The target is bacterial 3-hydroxyacyl-[acyl-carrier-protein] dehydratase FabZ: MTVETAVLQSADIMKILETLPHRYPFLMVDRIVEIDGDRSAIGIKNVTANEPHFLGHFPNAPVMPGVLIIEGMAQTAGAICCMSMGGGVPQLVYFMTIDNAKFRKPVLPGDRLEYHVTKVKQRGNIWRFDCVAKVDEAKVAEATVSAMLVPREPS

The starting design is a 90-residue minibinder: GKSLKEKAEERFRELIKEANKKHGKNYKLSDFDLSVSASKDIDEDGEPSYSVSVSALPKKIDEEDLPYHAEMFKELLMFVAYEAIEELSQ

Predicted complex (target, then binder):
């Protein structure tokens, strides 16, 4: 039996940099694993003390801003959508809505943050993903994200 | 005082002015469908949680301006999330 042979794809940082336009300090995902086409995936971010947002958020108590957690979830969803297109034409991902964003627990330097994203709807170049962020199996945030994919080159 | 929506409108007007100046545009608040809501609930685990929903969709989509609108939306989301938690935790 070959059930131990993984079928799902993964993307390291170099593949992510080829796929998404985001760069330091706005790139919020280090790896993506368990990629099931454009339907679901788990993005991974290693949260570190050296990140620039901790300078101001907050000086005596570093906490990852909740909106950056949502950004990481959206980048993960956008990346798998872009990768699934298989194209030589890069895609830009633009947020349209954030629905029911919930912030449950703080995310701190030292945490290994997981972005669990699952597509719930797509209509043309607009997609919607249910997203849950986890640290050590605990939900730390969640949101439903809608975004538009836009080709960089006119067809 | 001011409602969360009124505070969000003020902040978004500021963001629009900044983007207009930086990118040579002339958008107004009325060019966007702004929706803001927040609540404090008890989640499935019995713990308190704060929920925020934000949208600021342009009424007419211009692909050239989408990067500017996305930047404004991200700043608005951060502001609204912070303000909502501050108000609901008092």

The binder's second strand pairs with the target strand around Ile98 and Ala101, while its second helix lies across target Val67, Tyr94 and Phe95. Nothing here is assayed: structures and effects on binding are all model predictions. Residues below are the binder's unless marked as the target's.

Problem: Round 1 applies Ala70→Ser and Leu77→Phe to that helix. How does the result compare with the start?

Solution: It ranks far higher and becomes the running best. Ser70 retains the contact with target Tyr94 and adds a hydrogen bond to the backbone of target Phe95. Leu77 meets only target Val67, whereas Phe77 also reaches target Ile70, Ile98, Ala101 and Phe103. The ring probably fills this hydrophobic patch better, though either edit may contribute.

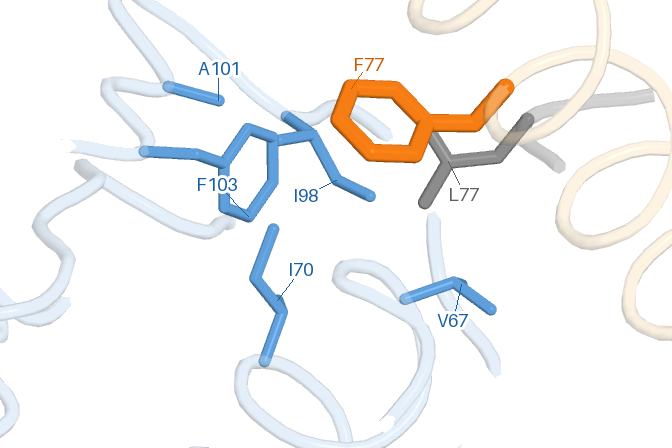
Leu77→Phe (old side chain gray, new orange) among target Val67, Ile70, Ile98, Ala101 and Phe103 (blue). These views use one predicted model apiece and draw its polar contacts as dashes; only those that persist from model to model count as bonds in the text.

Problem: What follows from Ser53→Asn and Val54→Ser, on the pairing strand, in round 2?

Solution: The variant is far inferior by the score. Both positions keep their hydrogen bonds to the backbone, at target Asn100 and Ile98 respectively, but the binder shifts. Losing valine, a good strand former, may loosen the strand.

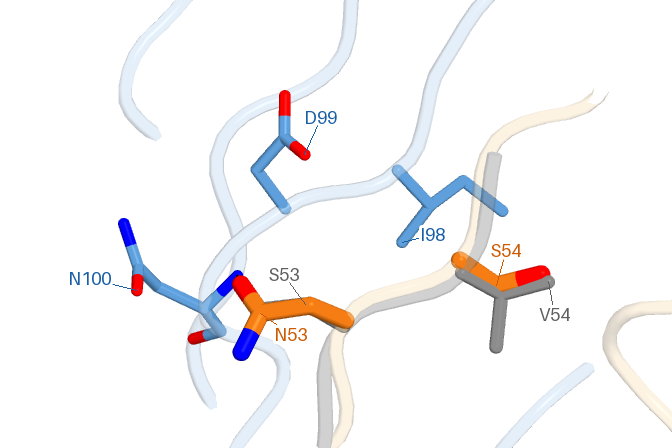
Ser53→Asn and Val54→Ser opposite target Ile98, Asp99 and Asn100.

Problem: Round 3 combines Glu44→Asp in a loop with Phe77→Leu. Where does it rank?

Solution: Far lower. Position 44 gives up only a glancing contact with target Arg104, but Leu77 retains just target Ile98 from the whole hydrophobic patch, which seems the likelier cause.

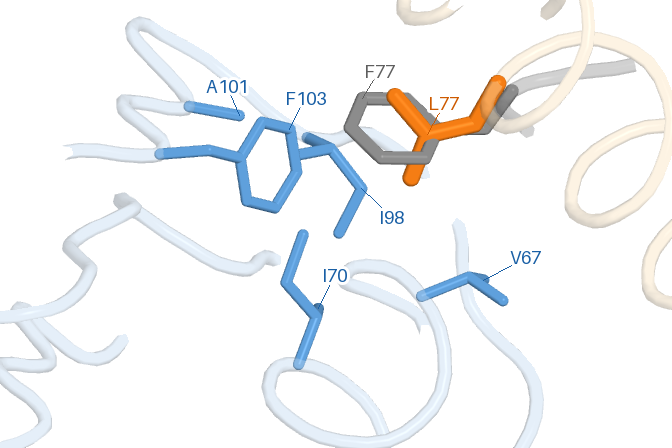
Phe77→Leu with target Val67, Ile70, Ile98, Ala101 and Phe103.

Problem: What do the helix edits Pro67→Tyr and Tyr82→Leu do in round 4?

Solution: The pair is predicted to be neutral and is not kept. Tyr67 rests against target Tyr94 as proline does, and Leu82 loses only a faint touch on target Phe58.

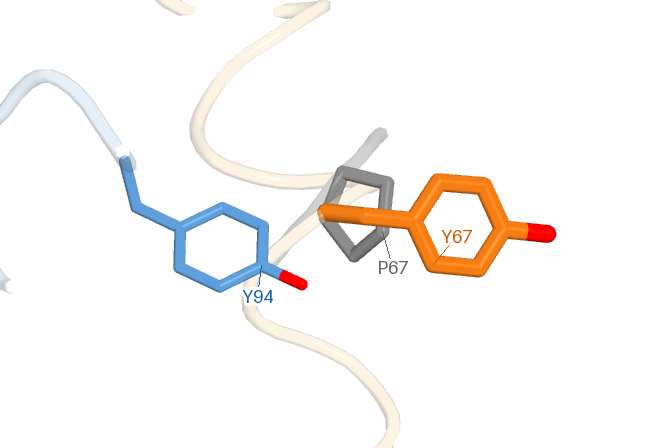
Pro67→Tyr beside target Tyr94.

Problem: Round 5 tries Tyr50→Ile on the strand and Phe73→Asn on the helix. How does it fare?

Solution: It comes out behind in the prediction. Position 73 trades packing against target Phe95, Thr97 and Ile98 for a hydrogen bond to the backbone of target Tyr94. The binder moves: Ile50 now pairs with target Asn100 and Ala101, while Ser51, Val52 and Ser53 lose contacts. The new bonds may be poor compensation for a buried ring.

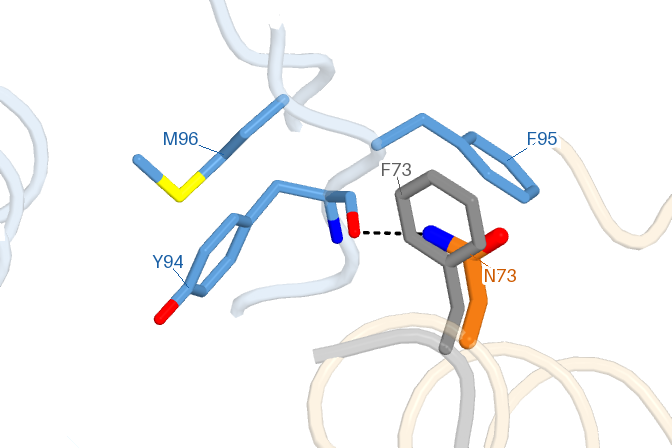
Phe73→Asn near target Tyr94, Phe95 and Met96, with the old binder overlaid on the new pose.

Problem: How do the strand edits Ser49→Glu and Ser51→Phe perform in round 6?

Solution: The design ranks lower. Glu49 turns marginal contacts into salt bridges with target Lys102 and Arg104, and Phe51 lies against that lysine as serine does. These contacts do not explain the decline.

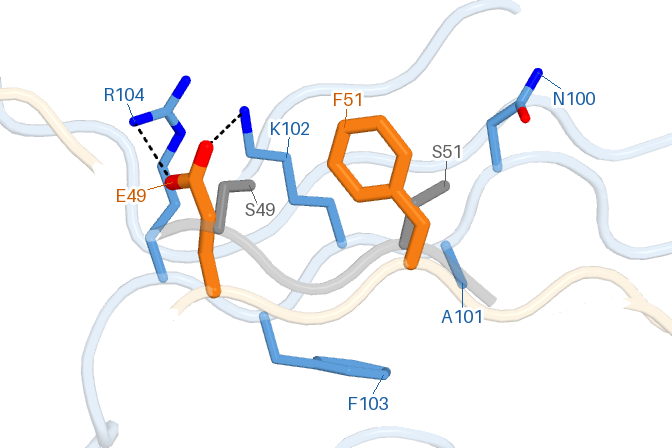
Ser49→Glu and Ser51→Phe along target Asn100 through Arg104.

Problem: Round 7 puts Lys74→Asn and Met78→Tyr into the helix. What is the effect?

Solution: It is predicted to be deleterious. Asn74 loses lysine's salt bridge to target Glu71 and most of its contact with target Phe95. Tyr78 stays on target Val67 and hydrogen-bonds to target Glu71, while target Phe103 exchanges Phe77 for Tyr50 and Ile85. The lost packing may outweigh the additions.

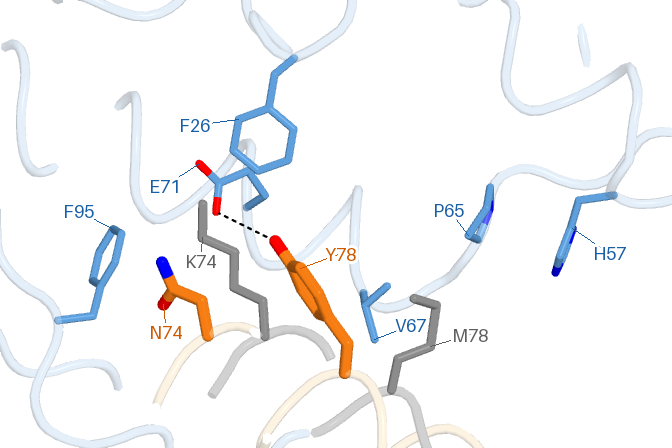
Lys74→Asn and Met78→Tyr near target Val67, Glu71 and Phe95.

Problem: Where do Pro67→Ile and Ser70→Ala place the design in round 8?

Solution: Far behind the running best in the prediction. Ile67 still meets target Tyr94, but Ala70 hardly does, and it has no hydroxyl to bond with target Phe95. Phe77 also loses target Ile70. The helix may be seated less well, though neither edit is tested alone.

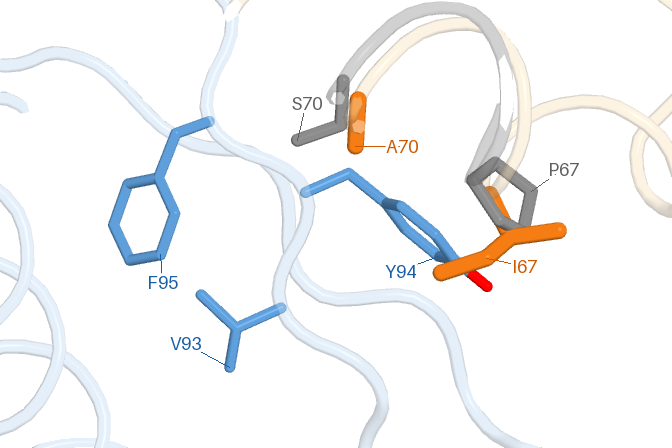
Pro67→Ile and Ser70→Ala beside target Val93, Tyr94 and Phe95.

Problem: Round 9 pairs Ser49→Glu with Lys74→Met. What happens?

Solution: The variant is superior by the score, and both edits join the running best. Glu49 again bridges to target Lys102 and Arg104. Met74 gives up the salt bridge with target Glu71 but extends its packing from target Phe95 to target Val67 and Ile98, as Phe77 leaves that valine. A flexible nonpolar chain plausibly suits these greasy neighbors. Since round 6 also includes Glu49, Phe51 becomes the likelier liability there.

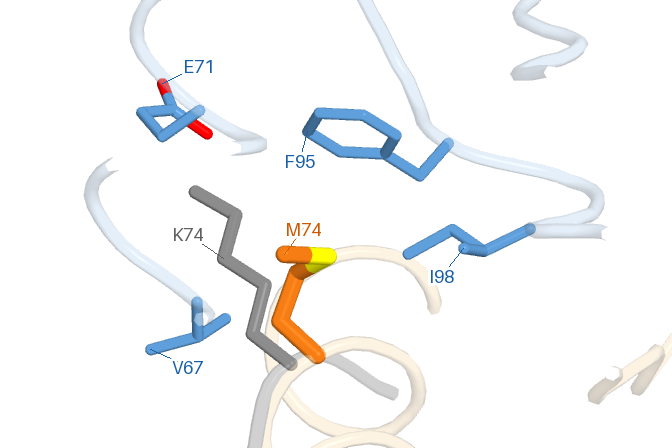
Lys74→Met among target Val67, Glu71, Phe95 and Ile98.

Problem: What comes of the helix edits Leu66→Ile and Phe73→Leu in round 10?

Solution: The design ranks far lower. Position 66 keeps target Tyr94. Leu73 holds target Phe95 and Met96 but loses target Thr97 and Ile98, suggesting that hydrophobicity without the ring's reach is insufficient.

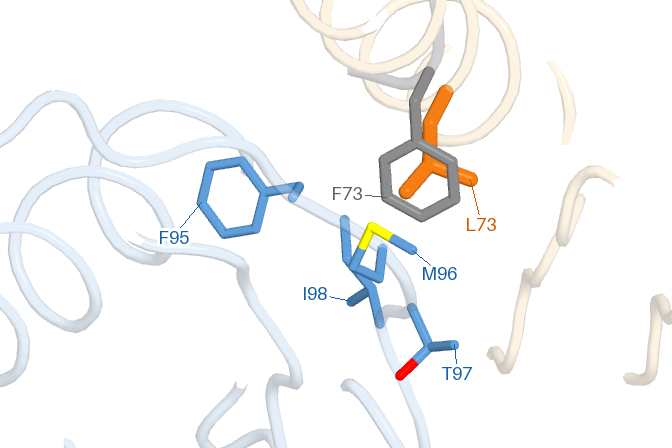
Phe73→Leu over target Phe95, Met96, Thr97 and Ile98.

Problem: Round 11 brings Val52→Tyr and Ser55→Tyr to the strand. How does it compare?

Solution: By the score, it is markedly inferior. Tyr52 keeps its backbone pairing and adds packing against target Ala101 and Phe103, while Tyr55 stays on target Thr97. Target Val67 passes from Met74 to Phe77. Crowding is possible, but the contacts give no clear reason.

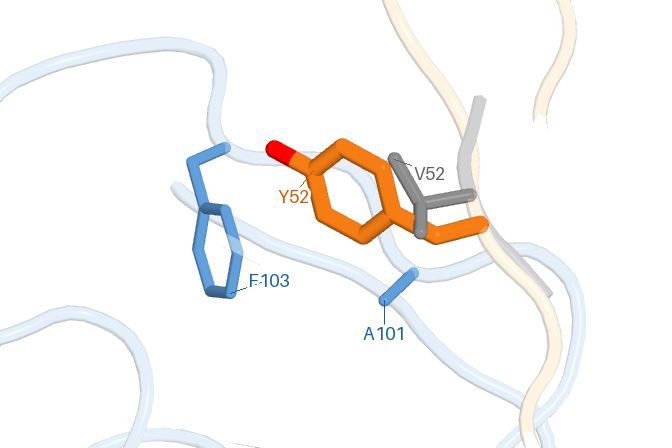
Val52→Tyr beside target Ala101 and Phe103.

Problem: How does the design respond to the helix edits Leu66→Met and Ala81→Asn in round 12?

Solution: It comes out ahead in the prediction, and both edits carry forward. Met66 lies against target Tyr94 as leucine does. Asn81 reaches target Phe103, where alanine has no stable contact. This may usefully extend the interface, although the credit cannot be divided.

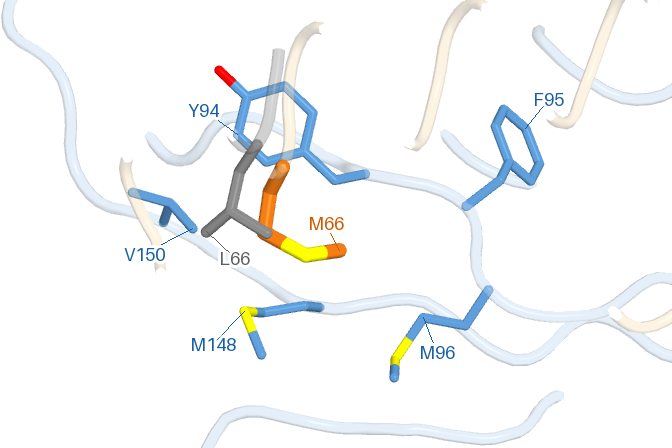
Leu66→Met near target Tyr94, Met96, Met148 and Val150.

Problem: Round 13 tests Val52→Leu with Asn81→Thr. What is the outcome?

Solution: The pair is predicted to be deleterious. Leu52 preserves the backbone pairing and Thr81 still meets target Phe103, but Met74 loses target Val67. As in round 11, a larger residue at 52 may disturb nearby packing.

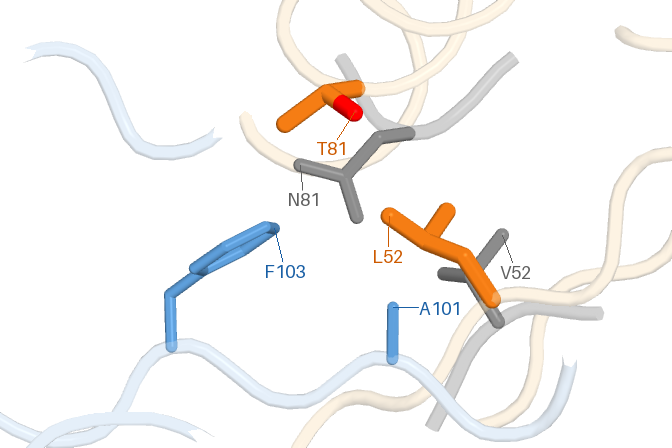
Val52→Leu and Asn81→Thr with target Ala101 and Phe103.

Problem: What do Tyr50→Phe and Ser70→Leu yield in round 14?

Solution: A design that ranks much lower. Position 50 remains peripheral. Leu70 loses the hydrogen bond and only grazes target His22, Tyr94 and Phe95. The binder shifts, and despite new contacts from Pro58 and Met66, packing is lost at Pro67, Phe73 and Met74. Leucine is probably too bulky here.

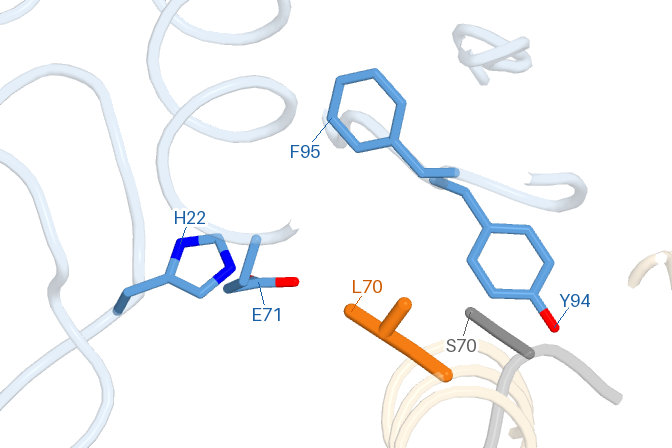
Ser70→Leu near target His22, Glu71, Tyr94 and Phe95.

Problem: Round 15 combines Ser70→Ala and Met78→Ile. Where does it land?

Solution: About level by the score, so the running best stands. Ala70 loses the bond to target Phe95 but, unlike in round 8, stays against target Tyr94. Ile78 keeps target Val67, and other contacts are both gained and lost. The serine's bond thus appears dispensable in this setting.

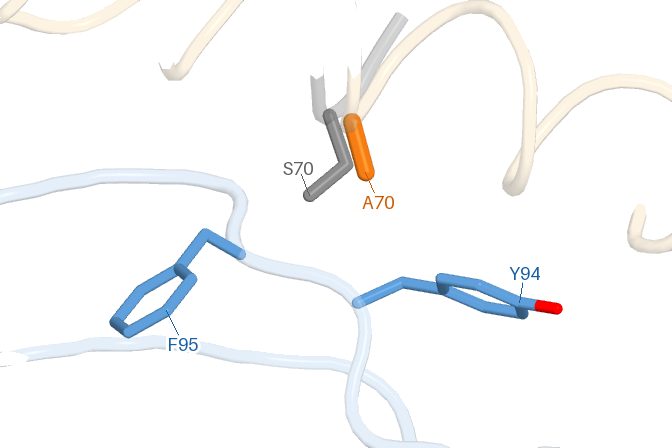
Ser70→Ala beside target Tyr94 and Phe95.

Problem: How do Val54→Phe and Ser55→Met fare in round 16?

Solution: They come out behind in the prediction. Backbone pairing with target Ile98 and packing against target Thr97 persist, yet Ser70 loses its hydrogen bond and Met74 loses target Ile98. Extra bulk on the strand may nudge the helix.

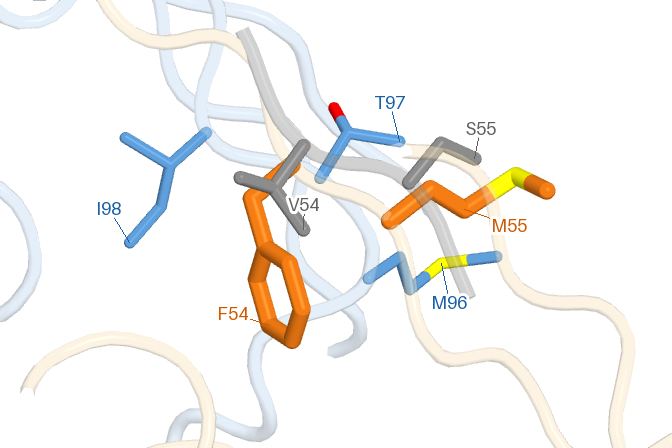
Val54→Phe and Ser55→Met opposite target Met96, Thr97 and Ile98.

The overall best is the round 12 design, which ranks far higher than the start and has a confidently predicted interface. It carries Ser49→Glu, Leu66→Met, Ala70→Ser, Lys74→Met, Leu77→Phe and Ala81→Asn.

Its sequence is: GKSLKEKAEERFRELIKEANKKHGKNYKLSDFDLSVSASKDIDEDGEPEYSVSVSALPKKIDEEDMPYHSEMFMELFMFVNYEAIEELSQ

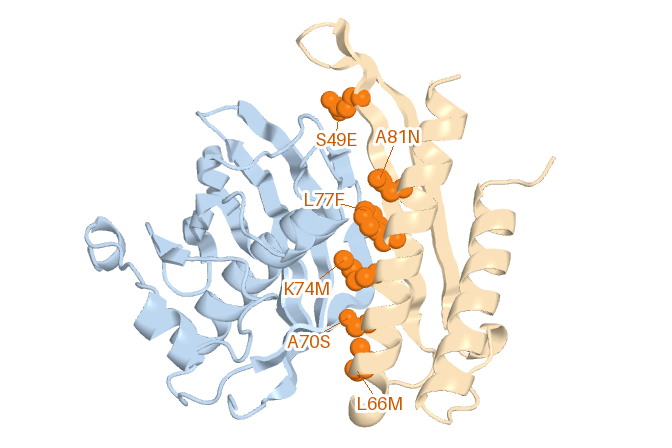
The final complex, with the target pale blue, the binder pale orange and side chains that differ from the start as orange spheres.

Against FabZ, the predictions favor a strand paired with target Ile98 through Ala101, backed by a helix with a hydrophobic face. That face wants phenylalanine at 73 and 77, covering target Phe95 through Ile98 and the patch around target Val67 and Phe103. The best combination also has methionine at 66 and 74, a small residue at 70, asparagine at 81, and glutamate at 49 facing target Lys102 and Arg104.

The predictions disfavor shrinking either ring, placing bulk at 70, replacing the valines at 52 and 54, and loading 51 or 55 with large side chains. Because every round changes two residues, each single-position preference remains an inference.